# Editing a minibinder against the E. coli mannose transporter EIIB domain

The target was the PTS EIIB type-4 domain of the PTS system mannose-specific EIIAB component from Escherichia coli O157:H7.

Target sequence: GPNDYMVIGLARIDDRLIHGQVATRWTKETNVSRIIVVSDEVAADTVRKTLLTQVAPPGVTAHVVDVAKMIRVYNNPKYAGERVMLLFTNPTDVERLVEGGVKITSVNVGGMAFRQGKTQVNNAVSVDEKDIEAFKKLNARGIELEVRKVSTDPKLKMMDLISK

Starting binder sequence: MTEFQRYELYAFNRLAKMLVKSLRRAKRKGRETGDFAEMQREIDPVVETFFEVLAGFLSDPEGDPEFQAGLVRELRDAIRNTLLDPNDNED

The predicted pose of the binder on its target:
Amino acid sequence: GPNDYMVIGLARIDDRLIHGQVATRWTKETNVSRIIVVSDEVAADTVRKTLLTQVAPPGVTAHVVDVAKMIRVYNNPKYAGERVMLLFTNPTDVERLVEGGVKITSVNVGGMAFRQGKTQVNNAVSVDEKDIEAFKKLNARGIELEVRKVSTDPKLKMMDLISK
Amino acid sequence: MTEFQRYELYAFNRLAKMLVKSLRRAKRKGRETGDFAEMQREIDPVVETFFEVLAGFLSDPEGDPEFQAGLVRELRDAIRNTLLDPNDNED
């Protein structure tokens, strides 16, 4: 039935992960009880993982898992009905999760910082070819890809920003 | 104090306590083994990671830069005071 799985209240790409906008605005807007950082890189960094679990706001728990673990957690009936926020640093990990059977209908792109090798497509989002490929795959699955830093911003379409 | 500043202070206090505890543990191990070069090699990446996490959430454009800079200064002072403290008290 519809409550056999976790309820994904928000799936957000934000390479700063847990910060003030996430902790104070998005958690309240989405009414989540858990923030789950889904990242192979972060999950392998024991110190960073430990620190991130400590910065969840009162009333919310924070967790860090790799993609494979998140697929297993999503399918575990122990967590059925729990309302969660998923945080990612890139769209490739989102696509990997969706391919693994996790149902995501909309992805908020909140921030992807400029780094060498990336192209800035607006003031908050920079992408490389791998990012663009992942966004195209997600779009082809019918998943909404919307760009907002804060919940009150108007939605921009991610595909418009990378289409030429 | 704004809601953002209350969260930033809350998160800062939790991170700073963890860092101080980690630094004191590394100092005790260095004193017990006498290997202070290894102690420094253990400390440096922990400090770098703490600042990386802190920079990630204290660079929020909705935040007040002066308040955020104040927290960064407090963290630097806490690190210096912990490393210079001859007594490694409980966390």

All structures and effects on binding described here were computed, not measured.

## Round 1: M18K/D85S

The pair M18K/D85S ranked about the same as the starting design, which remained the parent. In the binder's first helix, Met18 had rested against target Leu51 and Gln54, whereas the lysine met target Thr50 instead. Binder position 85, in a loop, made no lasting contact as either aspartate or serine.

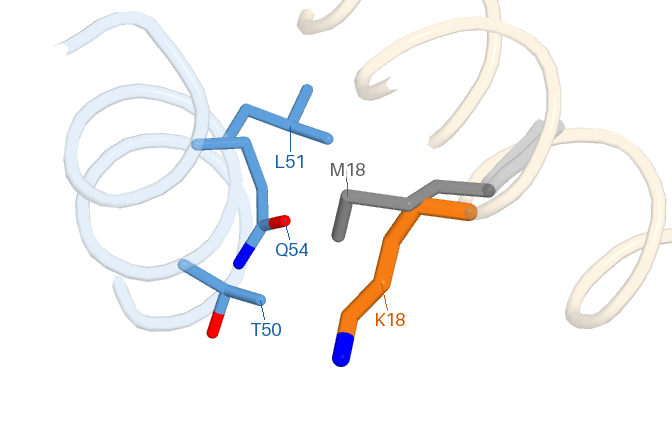
M18K beside target Thr50, Leu51 and Gln54, with the old side chain in gray, the new one in orange and target residues in blue. Here and below, any dashes link polar atoms that lie close in one sampled model; the text counts only contacts that most of the models share.

## Round 2: K29E

K29E left predicted binding essentially unchanged and was not kept. The edit reversed a charge on the binder's first helix, but neither lysine nor glutamate engaged the target steadily, which probably explains why the sign mattered so little.

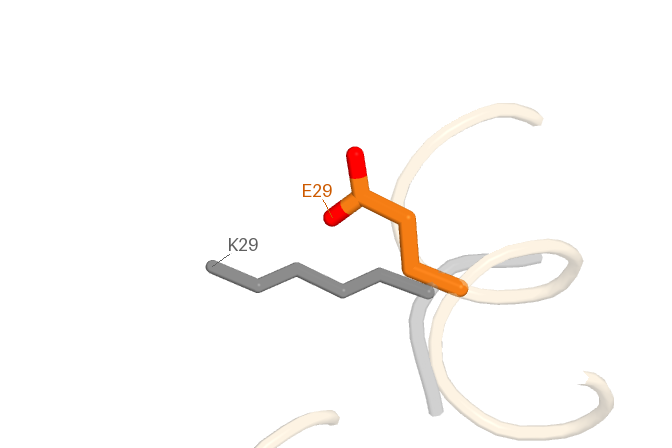
K29E, with no target residue near enough to be drawn.

## Round 3: F57L

With F57L, predicted binding was stronger, and the variant became the parent. Phe57, in the binder's second helix, had leaned on target His19, while the smaller leucine only grazed target Ile18, His19, Gly20 and Val55.

The new contacts formed nearby. Binder Ser59 settled against target Arg16, and binder Asp60 met target Gly20 and hydrogen-bonded to its backbone. Removing the ring may have let this stretch of the binder sit closer, so an edit's effect can lie with its neighbors.

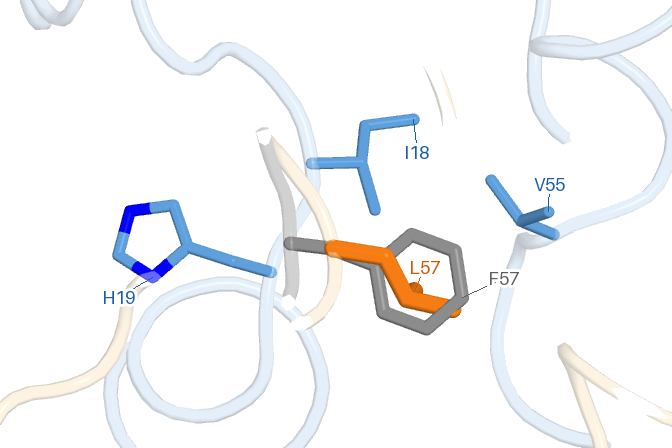
F57L with target Ile18, His19 and Val55.

## Round 4: F4L/G56F

F4L/G56F brought neither a predicted gain nor a loss, so the parent stayed. In the first helix, binder Phe4 had touched target Gln21 and Arg25, and leucine touched Gly20 and Gln21. In the second, binder Gly56 had only skimmed the target, and phenylalanine reached target Arg16.

Meanwhile, binder Glu3 lost its contact with target Thr24, and binder Tyr7 parted from target His19 and Ala23. The additions and losses may have offset each other.

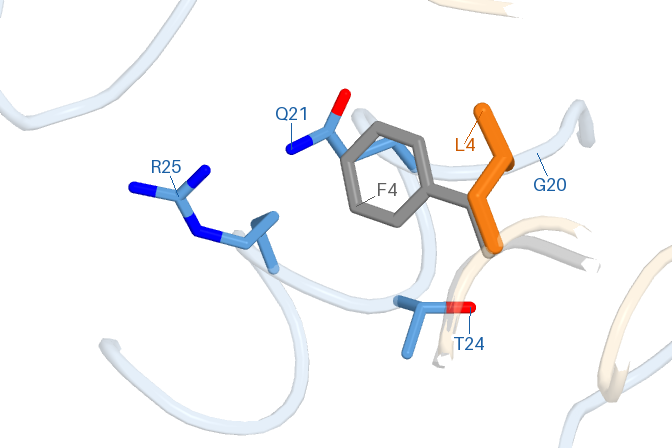
F4L with target Gly20, Gln21, Thr24 and Arg25.

## Round 5: V53W/S59D

The second-helix edits V53W/S59D ranked level with the parent and were dropped. Tryptophan kept the valine's contact with target Leu51, reached target Val55 and hydrogen-bonded to the backbone of target Ile18. Where binder Ser59 had lain against target Arg16, the aspartate bonded through its backbone to target Arg16 and Lys149 and formed a salt bridge with the latter.

Binder Glu3, Phe4 and Tyr7 all gave up contacts, however. A richer local interface did not add up to a better design.

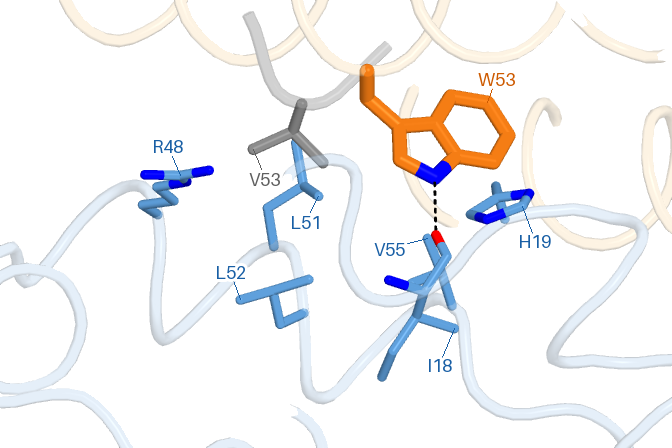
V53W among target Ile18, His19, Arg48, Leu51, Leu52 and Val55.

## Round 6: M18K/S22L

M18K/S22L made no appreciable difference to the ranking and was set aside. This time binder Lys18 preserved methionine's contacts with target Leu51 and Gln54 and added Thr50, suggesting that lysine's long carbon chain could stand in for methionine. A turn further along the first helix, binder Ser22 had made no steady contact, and leucine merely brushed target Leu51.

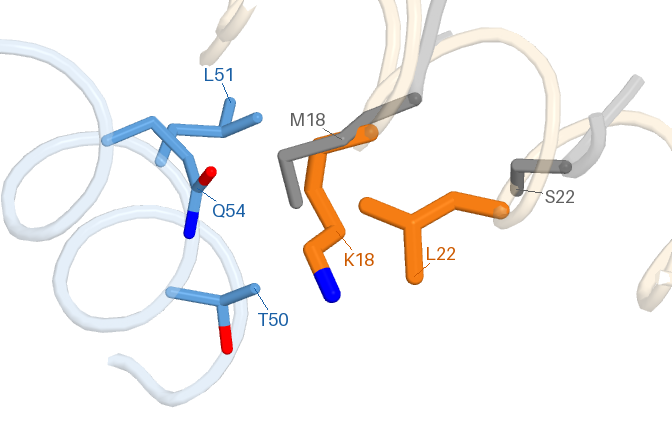
M18K/S22L near target Thr50, Leu51 and Gln54.

## Round 7: P45K/G56N

P45K/G56N produced a predicted gain, and both edits were carried forward. Binder Pro45 had no stable partner on the target, but lysine formed a salt bridge with the target's Asp45. Further along the second helix, binder Asn56 lay against target Arg16, which glycine had hardly reached, and binder Ser59 gained a hydrogen bond to that arginine.

The charge pairing is a plausible cause. Proline and glycine also tend to destabilize helices, so replacing them may have steadied this one. Because the edits came together, neither could be credited alone.

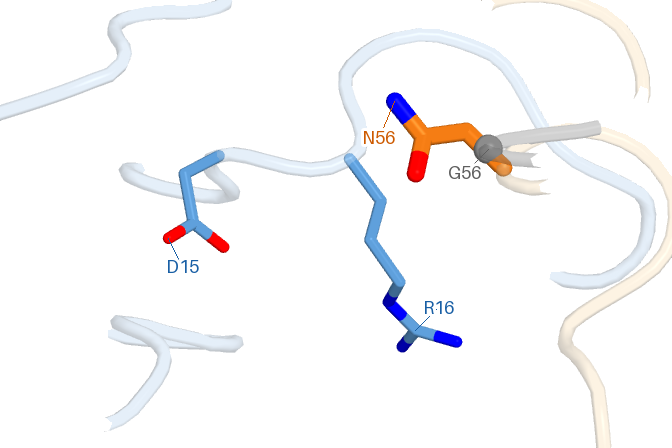
G56N beside target Asp15 and Arg16.

## Round 8: M18N/T49Y

Predicted binding was weaker with M18N/T49Y, and the parent was retained. Binder Met18 had covered target Thr50, Leu51 and Gln54, but the short, polar asparagine scarcely reached the first two. In the second helix, binder Tyr49 kept threonine's contacts with target Val47 and Arg48 and added a hydrogen bond to target Asp45.

Elsewhere, binder Arg14 lost a hydrogen bond to target Gln54, and binder Phe4 left target Gln21 and Arg25. Uncovering the target's hydrophobic Leu51 may have been costly, although the bulky tyrosine could also have been responsible.

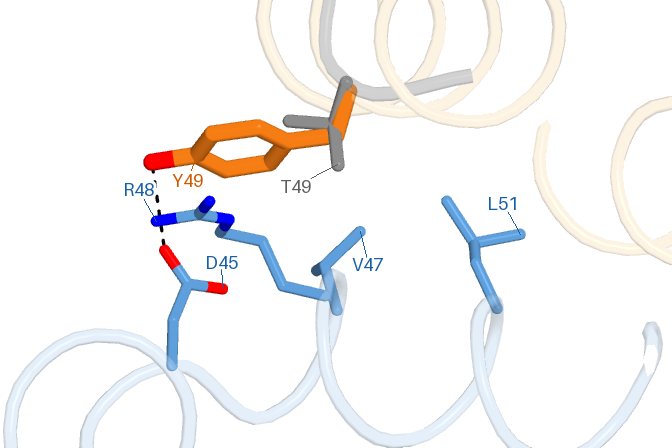
T49Y with target Asp45, Val47, Arg48 and Leu51.

## Round 9: L19V/F50G

L19V/F50G ranked better and became the new parent. In the second helix, binder Phe50 had pressed against target Leu51, a contact that glycine almost abandoned. In the first, binder Val19 now met that leucine, whereas Leu19 had made no steady contact.

Binder Lys45 and Val46 also gained contact with target Val47, and binder Thr49 with target Leu51, though binder Val53 lost Leu51 and binder Leu15 lost target Val55. Smaller side chains may have let the target helix nestle differently between the binder helices, but the two edits were not tested separately.

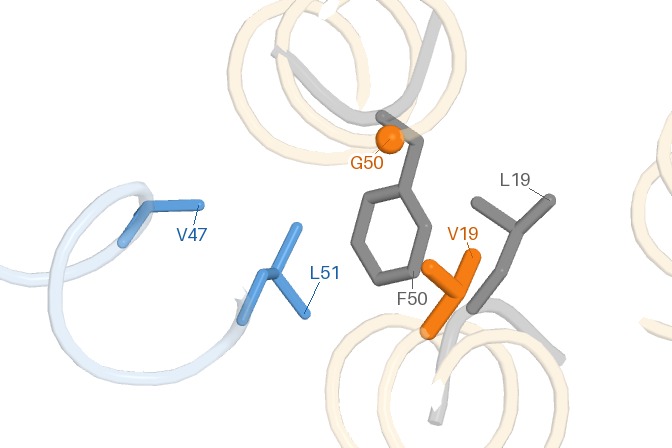
L19V/F50G with target Val47 and Leu51.

## Round 10: Y10V

Y10V had no clear effect on predicted binding and was not adopted. In the first helix, binder Tyr10 had spanned Pro57 and Pro58 in a target loop, while valine reached only Pro58. Aromatic rings often stack well on proline, but here the ring appeared dispensable.

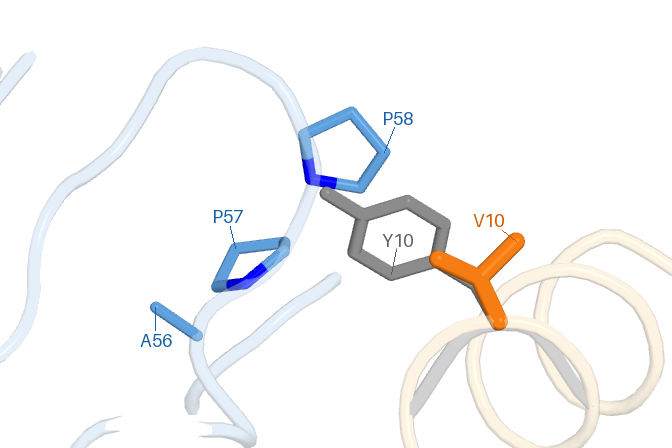
Y10V beside target Ala56, Pro57 and Pro58.

## Round 11: N56F

After N56F the ranking held steady, and the parent kept its asparagine. Both side chains lay against target Arg16 from the binder's second helix. An aromatic ring can pair favorably with arginine's positive charge, yet it offered no evident advantage over the smaller amide.

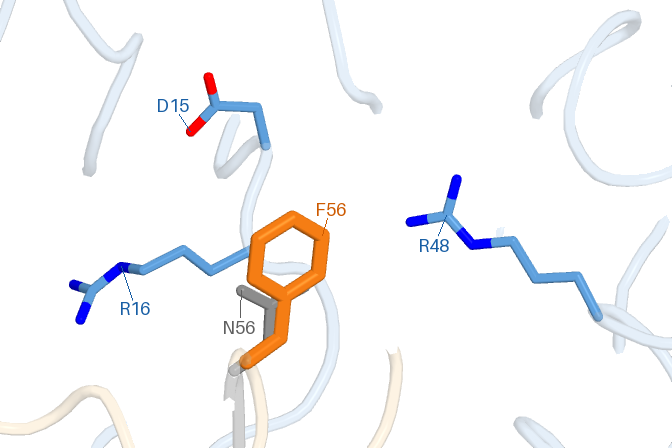
N56F with target Asp15, Arg16 and Arg48.

## Round 12: F4L/M18K

Combining F4L/M18K gave predicted binding comparable to the parent's, and neither edit was retained. Binder Leu4 kept phenylalanine's contact with target Gly20 but lost Gln21. Binder Lys18 touched target Thr50, Leu51 and Gln54 just as methionine had, again suggesting that a long side chain could serve there even with a charged tip.

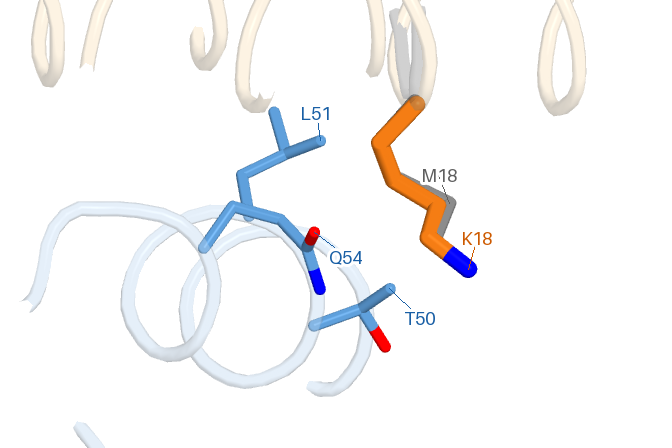
M18K alongside target Thr50, Leu51 and Gln54.

## Round 13: F4L/K45H

F4L/K45H ranked on a par with the parent, which stayed in place. Binder Leu4 again touched only target Gly20. At binder position 45, histidine replaced lysine's salt bridge to target Asp45 with a hydrogen bond and remained against target Val47. A polar partner for that aspartate may therefore be enough, without a full positive charge.

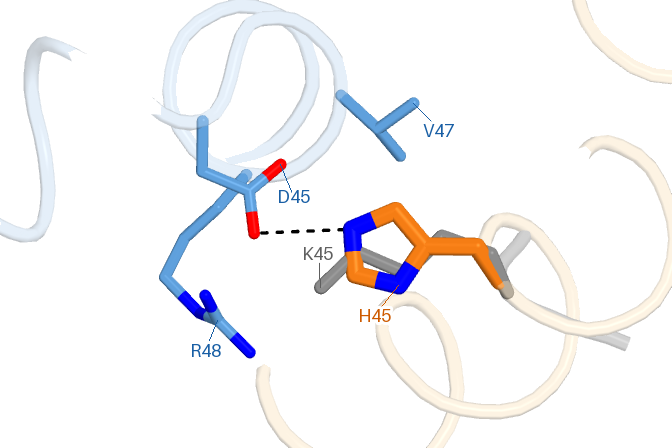
K45H with target Asp45, Val47 and Arg48.

## Round 14: E3W/R14H

The first-helix pair E3W/R14H was neutral for predicted binding and was not carried forward. Binder Glu3 had touched target Thr24 and formed a salt bridge with target Lys28, whereas tryptophan only grazed Thr24. Binder His14 stayed against target Gln54 but lacked arginine's hydrogen bond to its backbone.

Those polar links may have contributed little, or a new salt bridge between binder Asp60 and target Arg16 may have compensated.

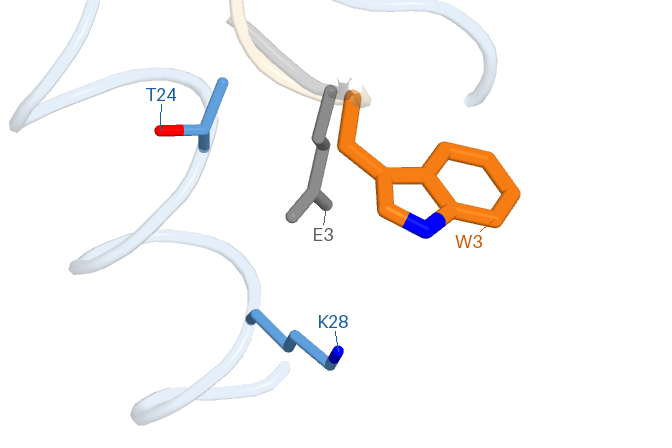
E3W near target Thr24 and Lys28.

## The best-ranked design

The best design was the parent established in round 9, carrying L19V/P45K/F50G/G56N/F57L. It ranked far better than the start, and its interface was predicted with confidence.

Final binder sequence: MTEFQRYELYAFNRLAKMVVKSLRRAKRKGRETGDFAEMQREIDKVVETGFEVLANLLSDPEGDPEFQAGLVRELRDAIRNTLLDPNDNED

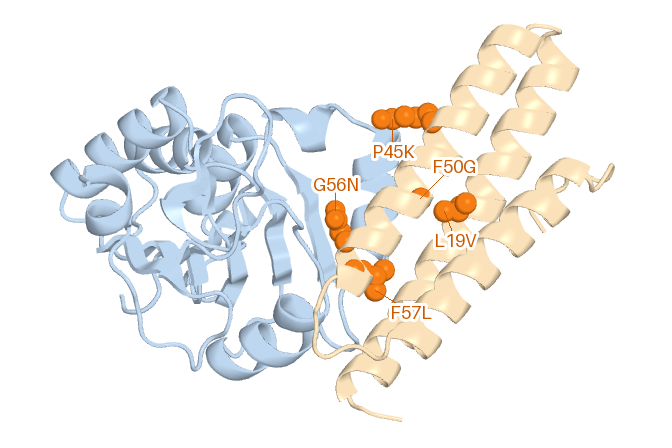
The whole final complex, with the target in pale blue, the binder in pale orange and side chains that differ from the start as orange spheres.

## What this target wants from a binder

The predictions favored a largely nonpolar surface around the target helix bearing Val47, Leu51 and Leu52, supplied by binder Leu15, Met18, Val19, Val46, Thr49 and Val53. A long side chain, methionine or lysine, suited binder position 18, while the smaller valine and glycine were favored as a pair at 19 and 50.

Polar contacts flanked this patch. Lysine or histidine at binder position 45 paired with target Asp45, and binder Glu52 with target Arg48. Target Arg16 was met by binder Ser59 and by either asparagine or phenylalanine at position 56. Leucine was preferred to phenylalanine at binder position 57, near where binder Asp60 hydrogen-bonded to target His19, Gly20 and Gln21. Binder Tyr7 also made broad contact, though it was never edited, nor were Glu52 and Asp60. Binder positions 3, 4, 10 and 14 tolerated the replacements tried.

The predictions argued against combining a short polar residue at binder position 18 with a bulky aromatic at 49. They also gave no reason to add large rings at binder positions 3, 53 or 56, as variants carrying them ranked no better than their parents.